User: An arginine on the target's first helix meets a tyrosine and two aspartates from a 63-residue minibinder. The target is the reductase component of bacterial 4-hydroxyphenylacetate 3-monooxygenase.

Target sequence: MSVENEHRLRFRDAMASLSAAVNIITTDGPAGRCGMTATAVCSVTDTPPTLMVCINRNSAMNPVFQENGNLCINILNHEQELMARHFAGMTGVSMEDRFKWNIWNTGVLGQPQLQETLANLEGRIEQVQEVGTHYVYLVEIKQIIVQEKGHGLIYFKRGFHPVMDENMAITA

Starting binder: SIDKENKQLLKDIAEFEYLMKYEKGLYTDDELFDIFMKVYDKADDNDDLGAYEVLIIYEKYKN

Predicted structure:
Amino acid sequence: MSVENEHRLRFRDAMASLSAAVNIITTDGPAGRCGMTATAVCSVTDTPPTLMVCINRNSAMNPVFQENGNLCINILNHEQELMARHFAGMTGVSMEDRFKWNIWNTGVLGQPQLQETLANLEGRIEQVQEVGTHYVYLVEIKQIIVQEKGHGLIYFKRGFHPVMDENMAITA
Amino acid sequence: SIDKENKQLLKDIAEFEYLMKYEKGLYTDDELFDIFMKVYDKADDNDDLGAYEVLIIYEKYKN
């Protein structure tokens, strides 16, 4: 076992302790339609609203995102673990079938917006930077939809977990 | 295609699990780790979540 690989696995083990919101990143345009589950999403600034998404450079979806130039970040709620598994490639459901279900709206930039999420953030890719094995996409957000209520979905210690908004749960 | 690569990955993960469950005795610990890292890196190409499934398999059977 190489020292480099041991270090990489220790880093992954440490990162598993960092609770992360689960998202599906979607795109549609001249290069086609696809999407992927992602936890490497972070707010950068609100002036203008800008976030980053990290995607492995070897993903076959990179040319699709980059040629389309637009994407949507769909922030999942606690009941959407199965969708997260589909878009992580865990279930064997084809990309085409994932978009055939009657659960999608179309945003102002033409991007697929998953229904029933906590939020949808549609934007334009402004920069793509390479860092080691990954691209860092900087995305300026152009449309924001936020749901008034909902519980979150997080990935923590290599598992999916709900995060309940206690203020909302009492009103049921 | 994206779907073809995904199907191949699921097959690779299933083959890795079979190897770890039934055939690990044919390999040294270092060879098992090298096989694990190849499948792990391939799973990681799409997102972190795929790589974690491979890691769970390795940890389950490595001892």
């Amino acid at each position: 076992m190489s020292v480099e690989n041991e270090h990489r696995l220790r880093f992954r083990d440490a990162m598993a302790s960092l609770s992360a919101a689960v998202n599906i990143i979607t795109t549609d345009g001249p290069a086609g339609r696809c999407g992927m589950t992602a936890t490497a999403v972070c707010s950068v600034t609100d002036t203008p609203p800008t976030l980053m998404v990290c995607i492995n450079r070897n993903s076959a979806m990179n040319p699709v995102f980059q040629e389309n130039g637009n994407l949507c970040i769909n922030i999942l709620n606690h009941e959407q673990e199965l969708m997260a598994r589909h878009f992580a490639g865990m279930t064997g459901v084809s990309m085409e079938d994932r978009f055939k279900w009657n659960i999608w709206n179309t945003g102002v930039l033409g991007q697929p917006q998953l229904q029933e999420t906590l939020a949808n953030l549609e934007g334009r890719i402004e920069q793509v930077q390479e860092v080691g094995t990954h691209y860092v996409y900087l995305v300026e957000i152009k449309q924001i939809i936020v749901q008034e209520k909902g519980h979150g979905l997080i990935y923590f210690k290599r598992g999916f977990h709900p995060v309940m908004d206690e203020n909302m749960a009492i009103t049921a | 295609s994206i779907d073809k690569e995904n199907k191949q990955l699921l097959k690779d993960i299933a083959e890795f699990e079979y190897l770890m469950k039934y055939e690990k005795g044919l390999y040294t610990d270092d060879e098992l780790f090298d096989i694990f890292m190849k499948v792990y890196d391939k799973a990681d190409d799409n997102d972190d979540l795929g790589a974690y499934e491979v890691l769970i398999i390795y940890e389950k059977y490595k001892n």

What surrounds that arginine?

Expert: It is target Arg12, and with Asn5, Arg8 and Leu9 it faces the binder's second helix. The binder's first helix lies against target Met61 and the stretch from Gly89 to Met95, while its third reaches target Tyr155, Arg158 and Phe160. All structures and binding outcomes here are computational estimates, and none has been measured.

User: What does swapping binder Tyr52 to Asp, in the third helix, do?

Expert: The mutant ranks far better and becomes the working design. The tyrosine rests against target Tyr155 and Arg158. Aspartate keeps both contacts, adds a hydrogen bond to Tyr155 and forms salt bridges with target Arg12 and Arg158. A small acid probably suits this positively charged patch better than a bulky ring.

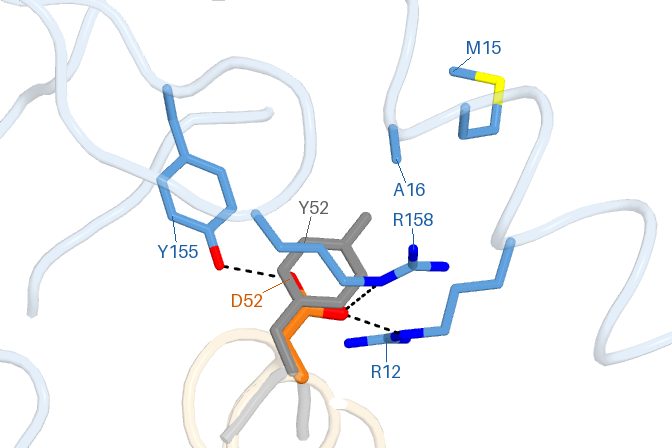
Binder Tyr52 to Asp near target Arg12, Tyr155 and Arg158, with the old side chain gray, the new one orange and target residues blue. Throughout, dashed lines are the polar contacts of just the one model drawn; the text counts only contacts that most of the models share.

User: And Leu10 to Pro, in the binder's first helix?

Expert: Predicted binding is reduced, so leucine stays. It leans on target Met90, whereas proline finds no steady partner. The binder also shifts, and its Ile2 loses target Cys34, Ala60 and Met61. Proline lacks the backbone hydrogen a helix needs, so distortion may compound the lost contact.

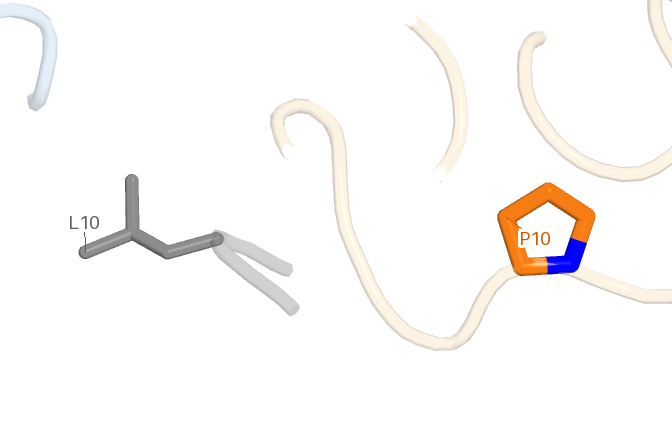
Binder Leu10 to Pro, with the old binder laid onto the new pose and no target residue near enough to draw.

User: How about binder Leu55 to Arg, in the third helix?

Expert: This swap is predicted to be helpful and is carried forward. Leucine touches target Arg158, while arginine reaches target Leu9 and makes a salt bridge with Asp13. Those gains seem to outweigh having its positive charge close to Arg158.

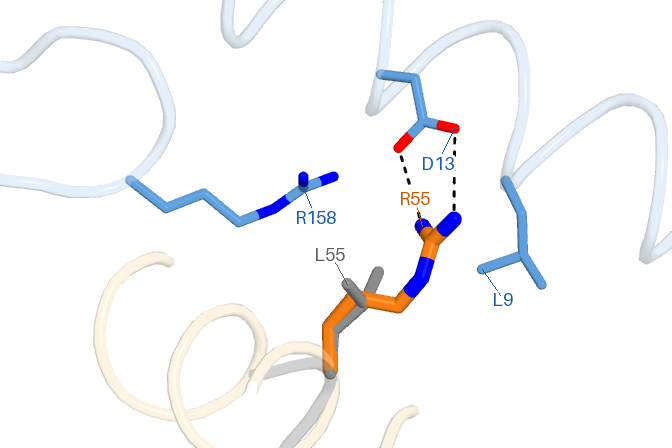
Binder Leu55 to Arg, with target Leu9, Asp13 and Arg158.

User: What happens with binder Leu10 to Ser?

Expert: It is expected to be a weaker binder and is dropped. Serine only grazes target Gly89 and gives up leucine's contact with Met90. Since proline loses that contact too, the position probably needs a nonpolar side chain long enough to reach the methionine.

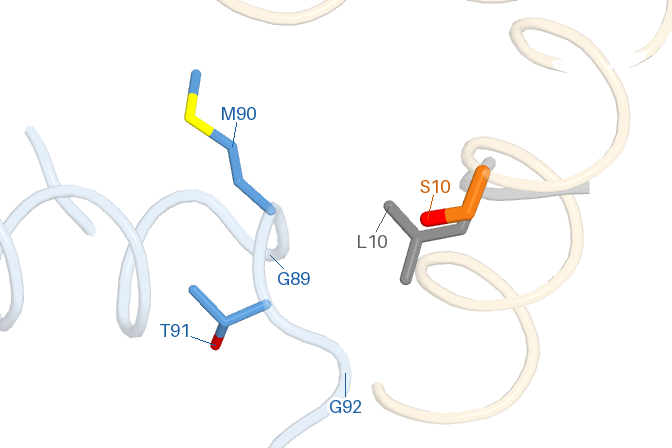
Binder Leu10 to Ser beside target Gly89, Met90, Thr91 and Gly92.

User: And Asp47 to Asn, in the loop before the binder's third helix?

Expert: Predicted binding is essentially unchanged, and aspartate remains. Both residues sit against target Ala88. Asparagine adds a hydrogen bond to its backbone, but neither that bond nor the lost charge appears to count for much.

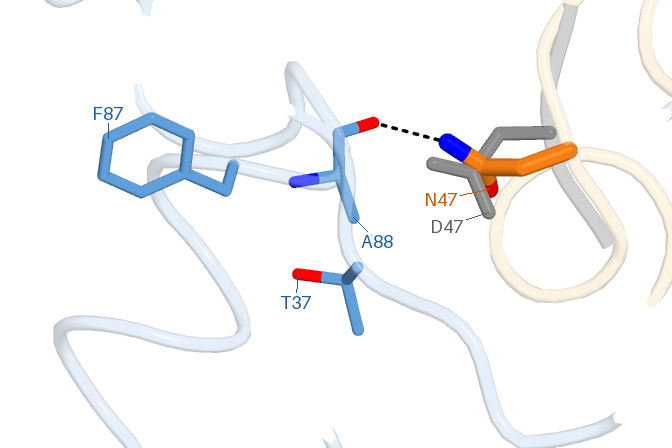
Binder Asp47 to Asn, with target Thr37, Phe87 and Ala88.

User: What about binder Tyr40 to Gln, in the second helix?

Expert: The swap is predicted to be harmless, though it is not adopted. Tyrosine touches target Leu9 and hydrogen-bonds to Arg12, whereas glutamine simply lies against Arg12. The ring may be dispensable because other binder residues also cover Leu9.

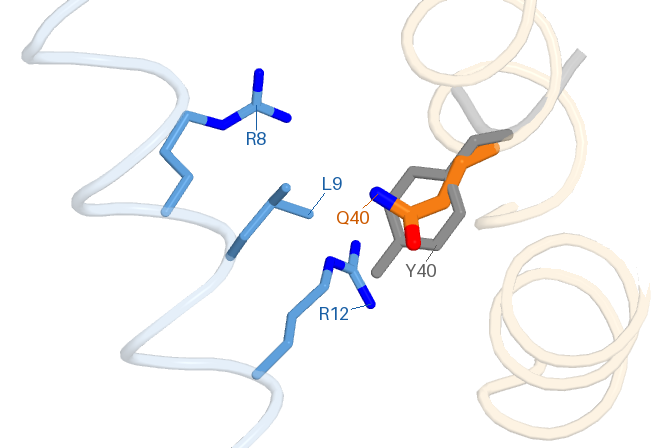
Binder Tyr40 to Gln facing target Arg8, Leu9 and Arg12.

User: How does binder Arg55 to Tyr compare?

Expert: It ranks about the same, so the working design keeps arginine. Tyrosine gives up target Leu9 and the Asp13 salt bridge and settles against Arg158, with no charge repulsion there. The bridge therefore looks optional. Leucine touches Arg158 too, so the contacts don't explain why tyrosine matches arginine when leucine does not.

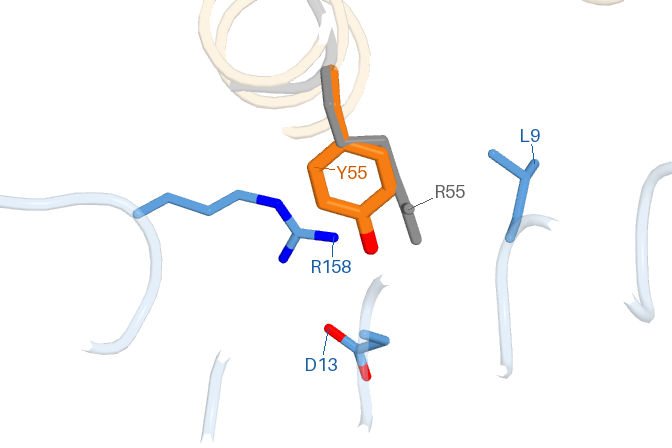
Binder Arg55 to Tyr, with target Leu9, Asp13 and Arg158.

User: And Ile2 to Ser, at the start of the binder's first helix?

Expert: This mutant ranks worse, and isoleucine stays. Isoleucine nestles against target Cys34 and Met61, but serine merely brushes Ala60. A small polar group probably leaves that nonpolar patch poorly covered.

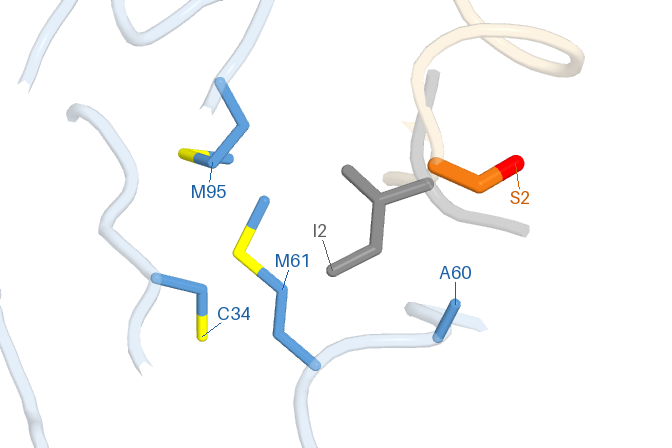
Binder Ile2 to Ser among target Cys34, Ala60, Met61 and Met95.

User: What does binder Gly50 to Leu do in the third helix?

Expert: Predicted binding is improved, and leucine joins the working design. Glycine hardly reaches target Met90, while leucine presses against it. Binder Glu53 also meets Met90 and binder Asp44 gains a hydrogen bond to target Asn56, although binder Leu49 leaves target Ala88. Better burial of the methionine is a likely reason, and replacing flexible glycine may also steady the helix.

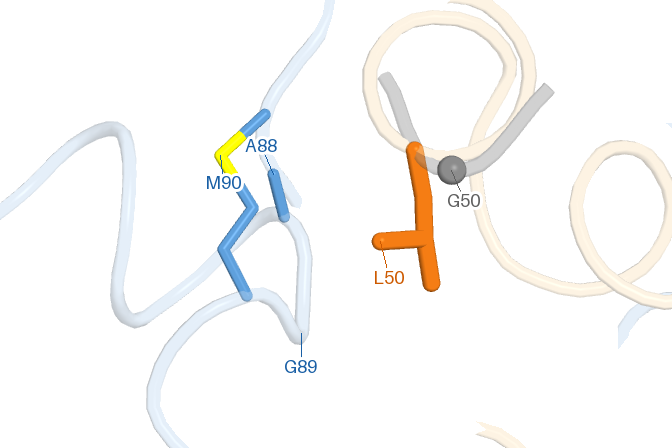
Binder Gly50 to Leu beside target Ala88, Gly89 and Met90.

User: How about binder Tyr40 to Glu?

Expert: The swap is predicted to be harmful, so tyrosine is retained. Glutamate trades the contact with target Leu9 and the hydrogen bond to Arg12 for a salt bridge with Arg12. Binder Phe33 also loses target Asn5, and binder Arg55 loses Leu9. Because similarly sized glutamine is tolerated, the charge is the likelier problem, perhaps through crowding with binder Asp41 and Asp44.

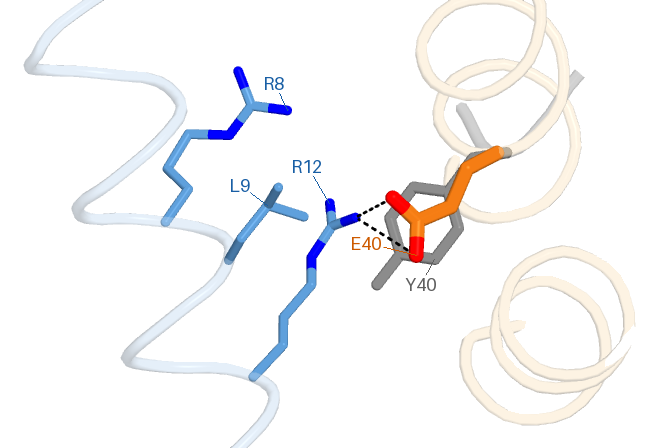
Binder Tyr40 to Glu facing target Arg8, Leu9 and Arg12.

User: And binder Asp3 to Gln, in the first helix?

Expert: It ranks worse and is set aside. Aspartate touches target Ser94 and hydrogen-bonds to the backbone of Met95. Glutamine keeps only the Ser94 contact, which suggests that the bond or the charge matters.

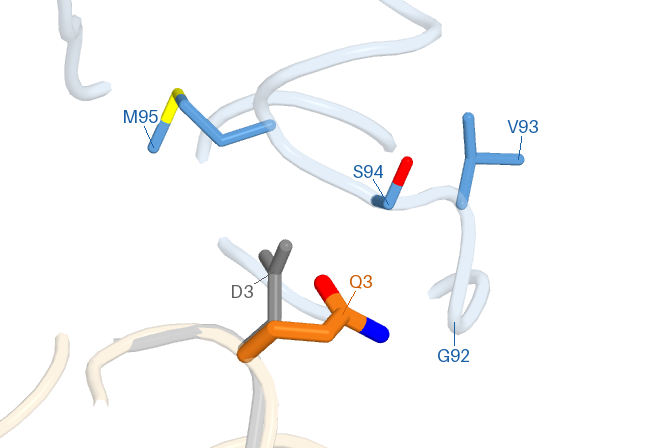
Binder Asp3 to Gln, with target Gly92, Val93, Ser94 and Met95.

User: What about Asp3 to Leu at the same position?

Expert: A weaker binder is expected, and aspartate again stays. Leucine still meets target Ser94, but its side chain cannot hydrogen-bond to the Met95 backbone, and binder Ile2 loses target Met61. Added contacts with target Arg12 elsewhere apparently do not compensate.

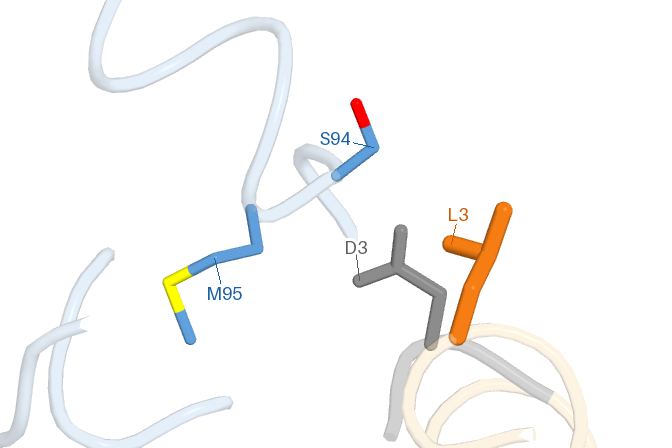
Binder Asp3 to Leu beside target Ser94 and Met95.

User: How does binder Leu50 to Lys fare?

Expert: Predicted binding is reduced, so leucine remains. Lysine hydrogen-bonds to the backbone of target Ala88 in place of leucine's contact with Met90. Binder Leu10 loses Met90 as well, though binder Leu49 picks it up. As with glycine, the likely shortfall is poorer nonpolar cover for that methionine.

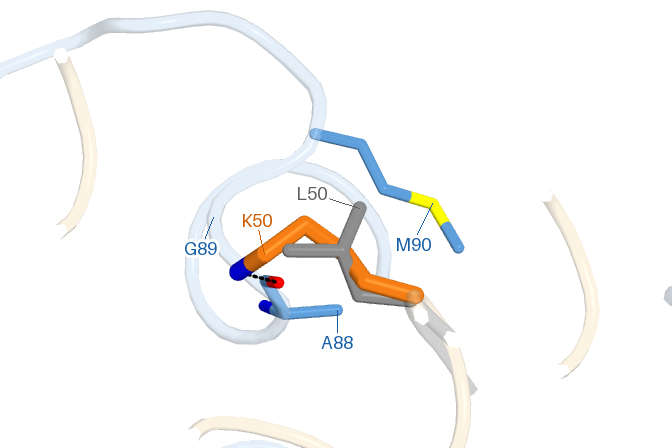
Binder Leu50 to Lys, with target Ala88, Gly89 and Met90.

User: And Asp45 to Gln, at the end of the binder's second helix?

Expert: The mutant ranks about level and is not carried forward. Aspartate touches target Asn58 and hydrogen-bonds to it. Glutamine loses the bond but lies against both Asn56 and Asn58, which may be an even trade.

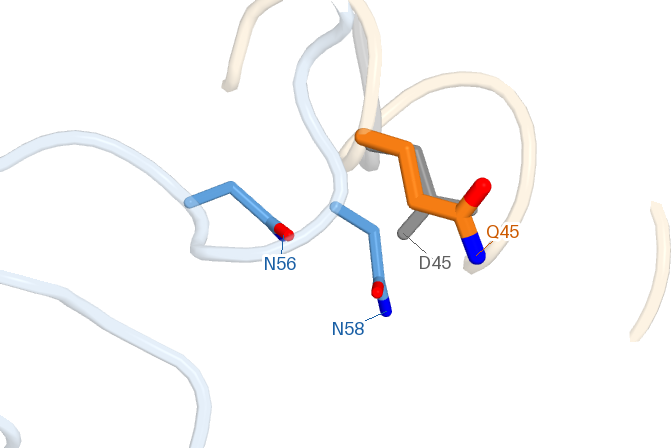
Binder Asp45 to Gln near target Asn56 and Asn58.

User: What happens with binder Ile56 to Asp, in the third helix?

Expert: Predicted binding is about unchanged, and isoleucine is kept. Its contact with target Arg158 becomes a salt bridge in the mutant, and binder Glu53 pairs with target Arg85. However, binder Asp52 loses its own bridge to Arg158, so the two aspartates may be competing for one partner.

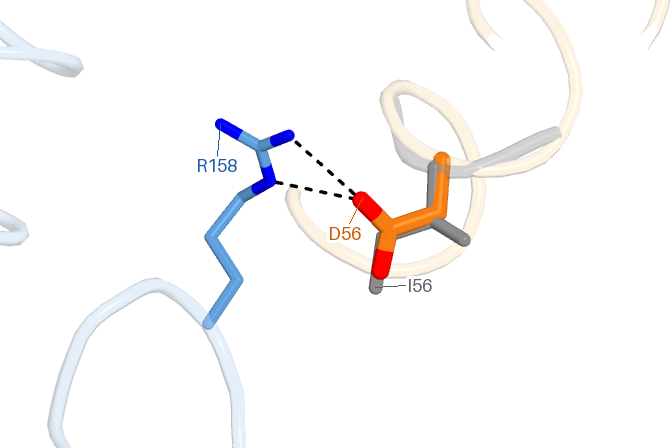
Binder Ile56 to Asp beside target Arg158.

User: How about binder Asp3 to Glu?

Expert: This swap is predicted to be harmful and is left out. Glutamate keeps the charge, the contact with target Ser94 and the hydrogen bond to the Met95 backbone, and even lies more fully against Met95. The contacts don't explain the result, though the longer, more flexible side chain may cost more to hold in place.

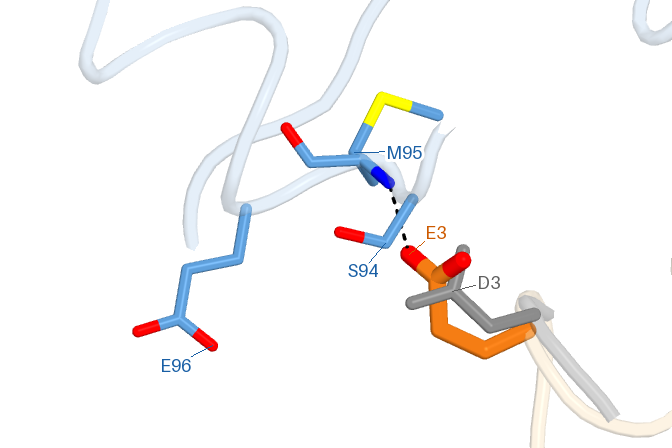
Binder Asp3 to Glu, with target Ser94, Met95 and Glu96.

User: And binder Asp45 to Leu?

Expert: It ranks worse, so aspartate stays. Leucine still touches target Asn58 but loses the hydrogen bond. Glutamine loses that bond without penalty, so the likelier cause is a greasy side chain against a polar loop.

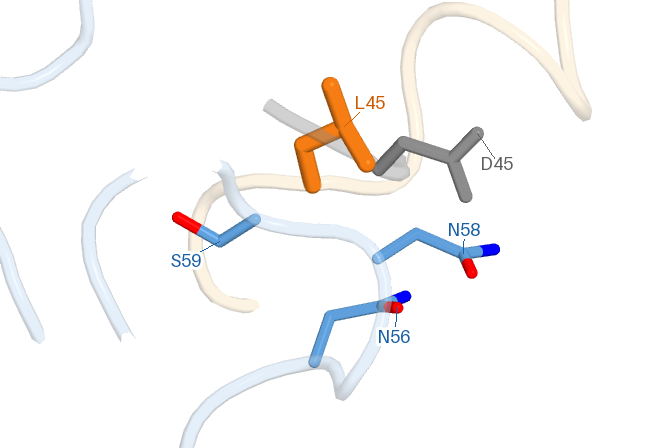
Binder Asp45 to Leu near target Asn56, Asn58 and Ser59.

User: What does binder Ile56 to Leu do?

Expert: It is predicted to be harmless but brings no gain, and the working design keeps isoleucine. Both side chains rest against target Arg158, and their similar size and chemistry probably make them interchangeable here.

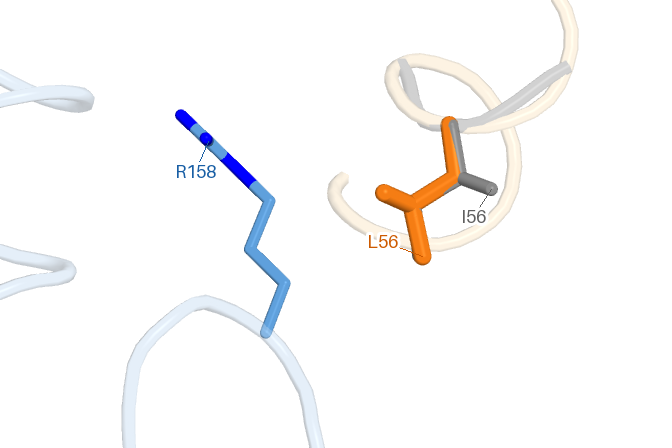
Binder Ile56 to Leu beside target Arg158.

User: Which design is best overall?

Expert: The one combining Tyr52 to Asp, Leu55 to Arg and Gly50 to Leu. It ranks far better than the start, and its interface is predicted with confidence.

Final binder: SIDKENKQLLKDIAEFEYLMKYEKGLYTDDELFDIFMKVYDKADDNDDLLADEVRIIYEKYKN

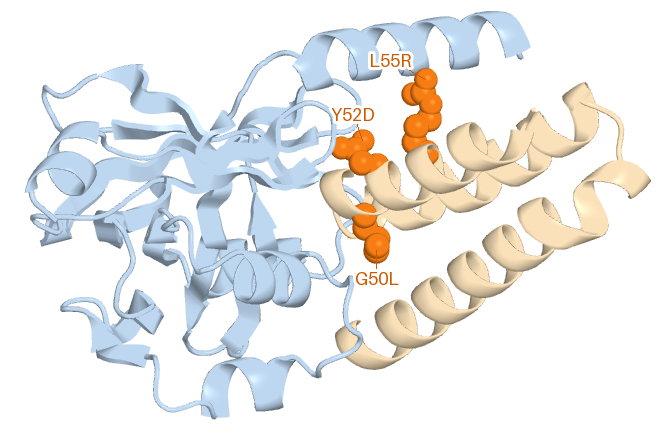
The whole final complex, with the target pale blue, the binder pale orange and the changed side chains of binder Leu50, Asp52 and Arg55 as orange spheres.

User: So what does this target want from a binder?

Expert: The predictions favor a small acid at binder position 52, beside target Tyr155 and Arg158. They also favor nonpolar cover for the target's methionines, with binder Leu10 and Leu50 on Met90 and binder Ile2 on Met61. Binder position 3 prefers aspartate, even over glutamate, against the target's Met95 backbone. At binder position 55, arginine ranks above leucine, and tyrosine does about as well as arginine.

The rest of the modelled interface includes binder Phe33, Phe36 and Met37 around target Leu9, binder Asp41 and Asp44 paired with target Arg8 and Arg12, and binder Leu49 against target Tyr155 and Phe160, although no swap tests these. The binder tolerates glutamine at 40 or 45, asparagine at 47, and aspartate or leucine at 56.

The predictions argue against serine at binder positions 2 and 10, proline at 10, glutamate at 40, leucine at 45, and glycine or lysine at 50. They also favor judging a new salt bridge or hydrogen bond together with the contacts it displaces.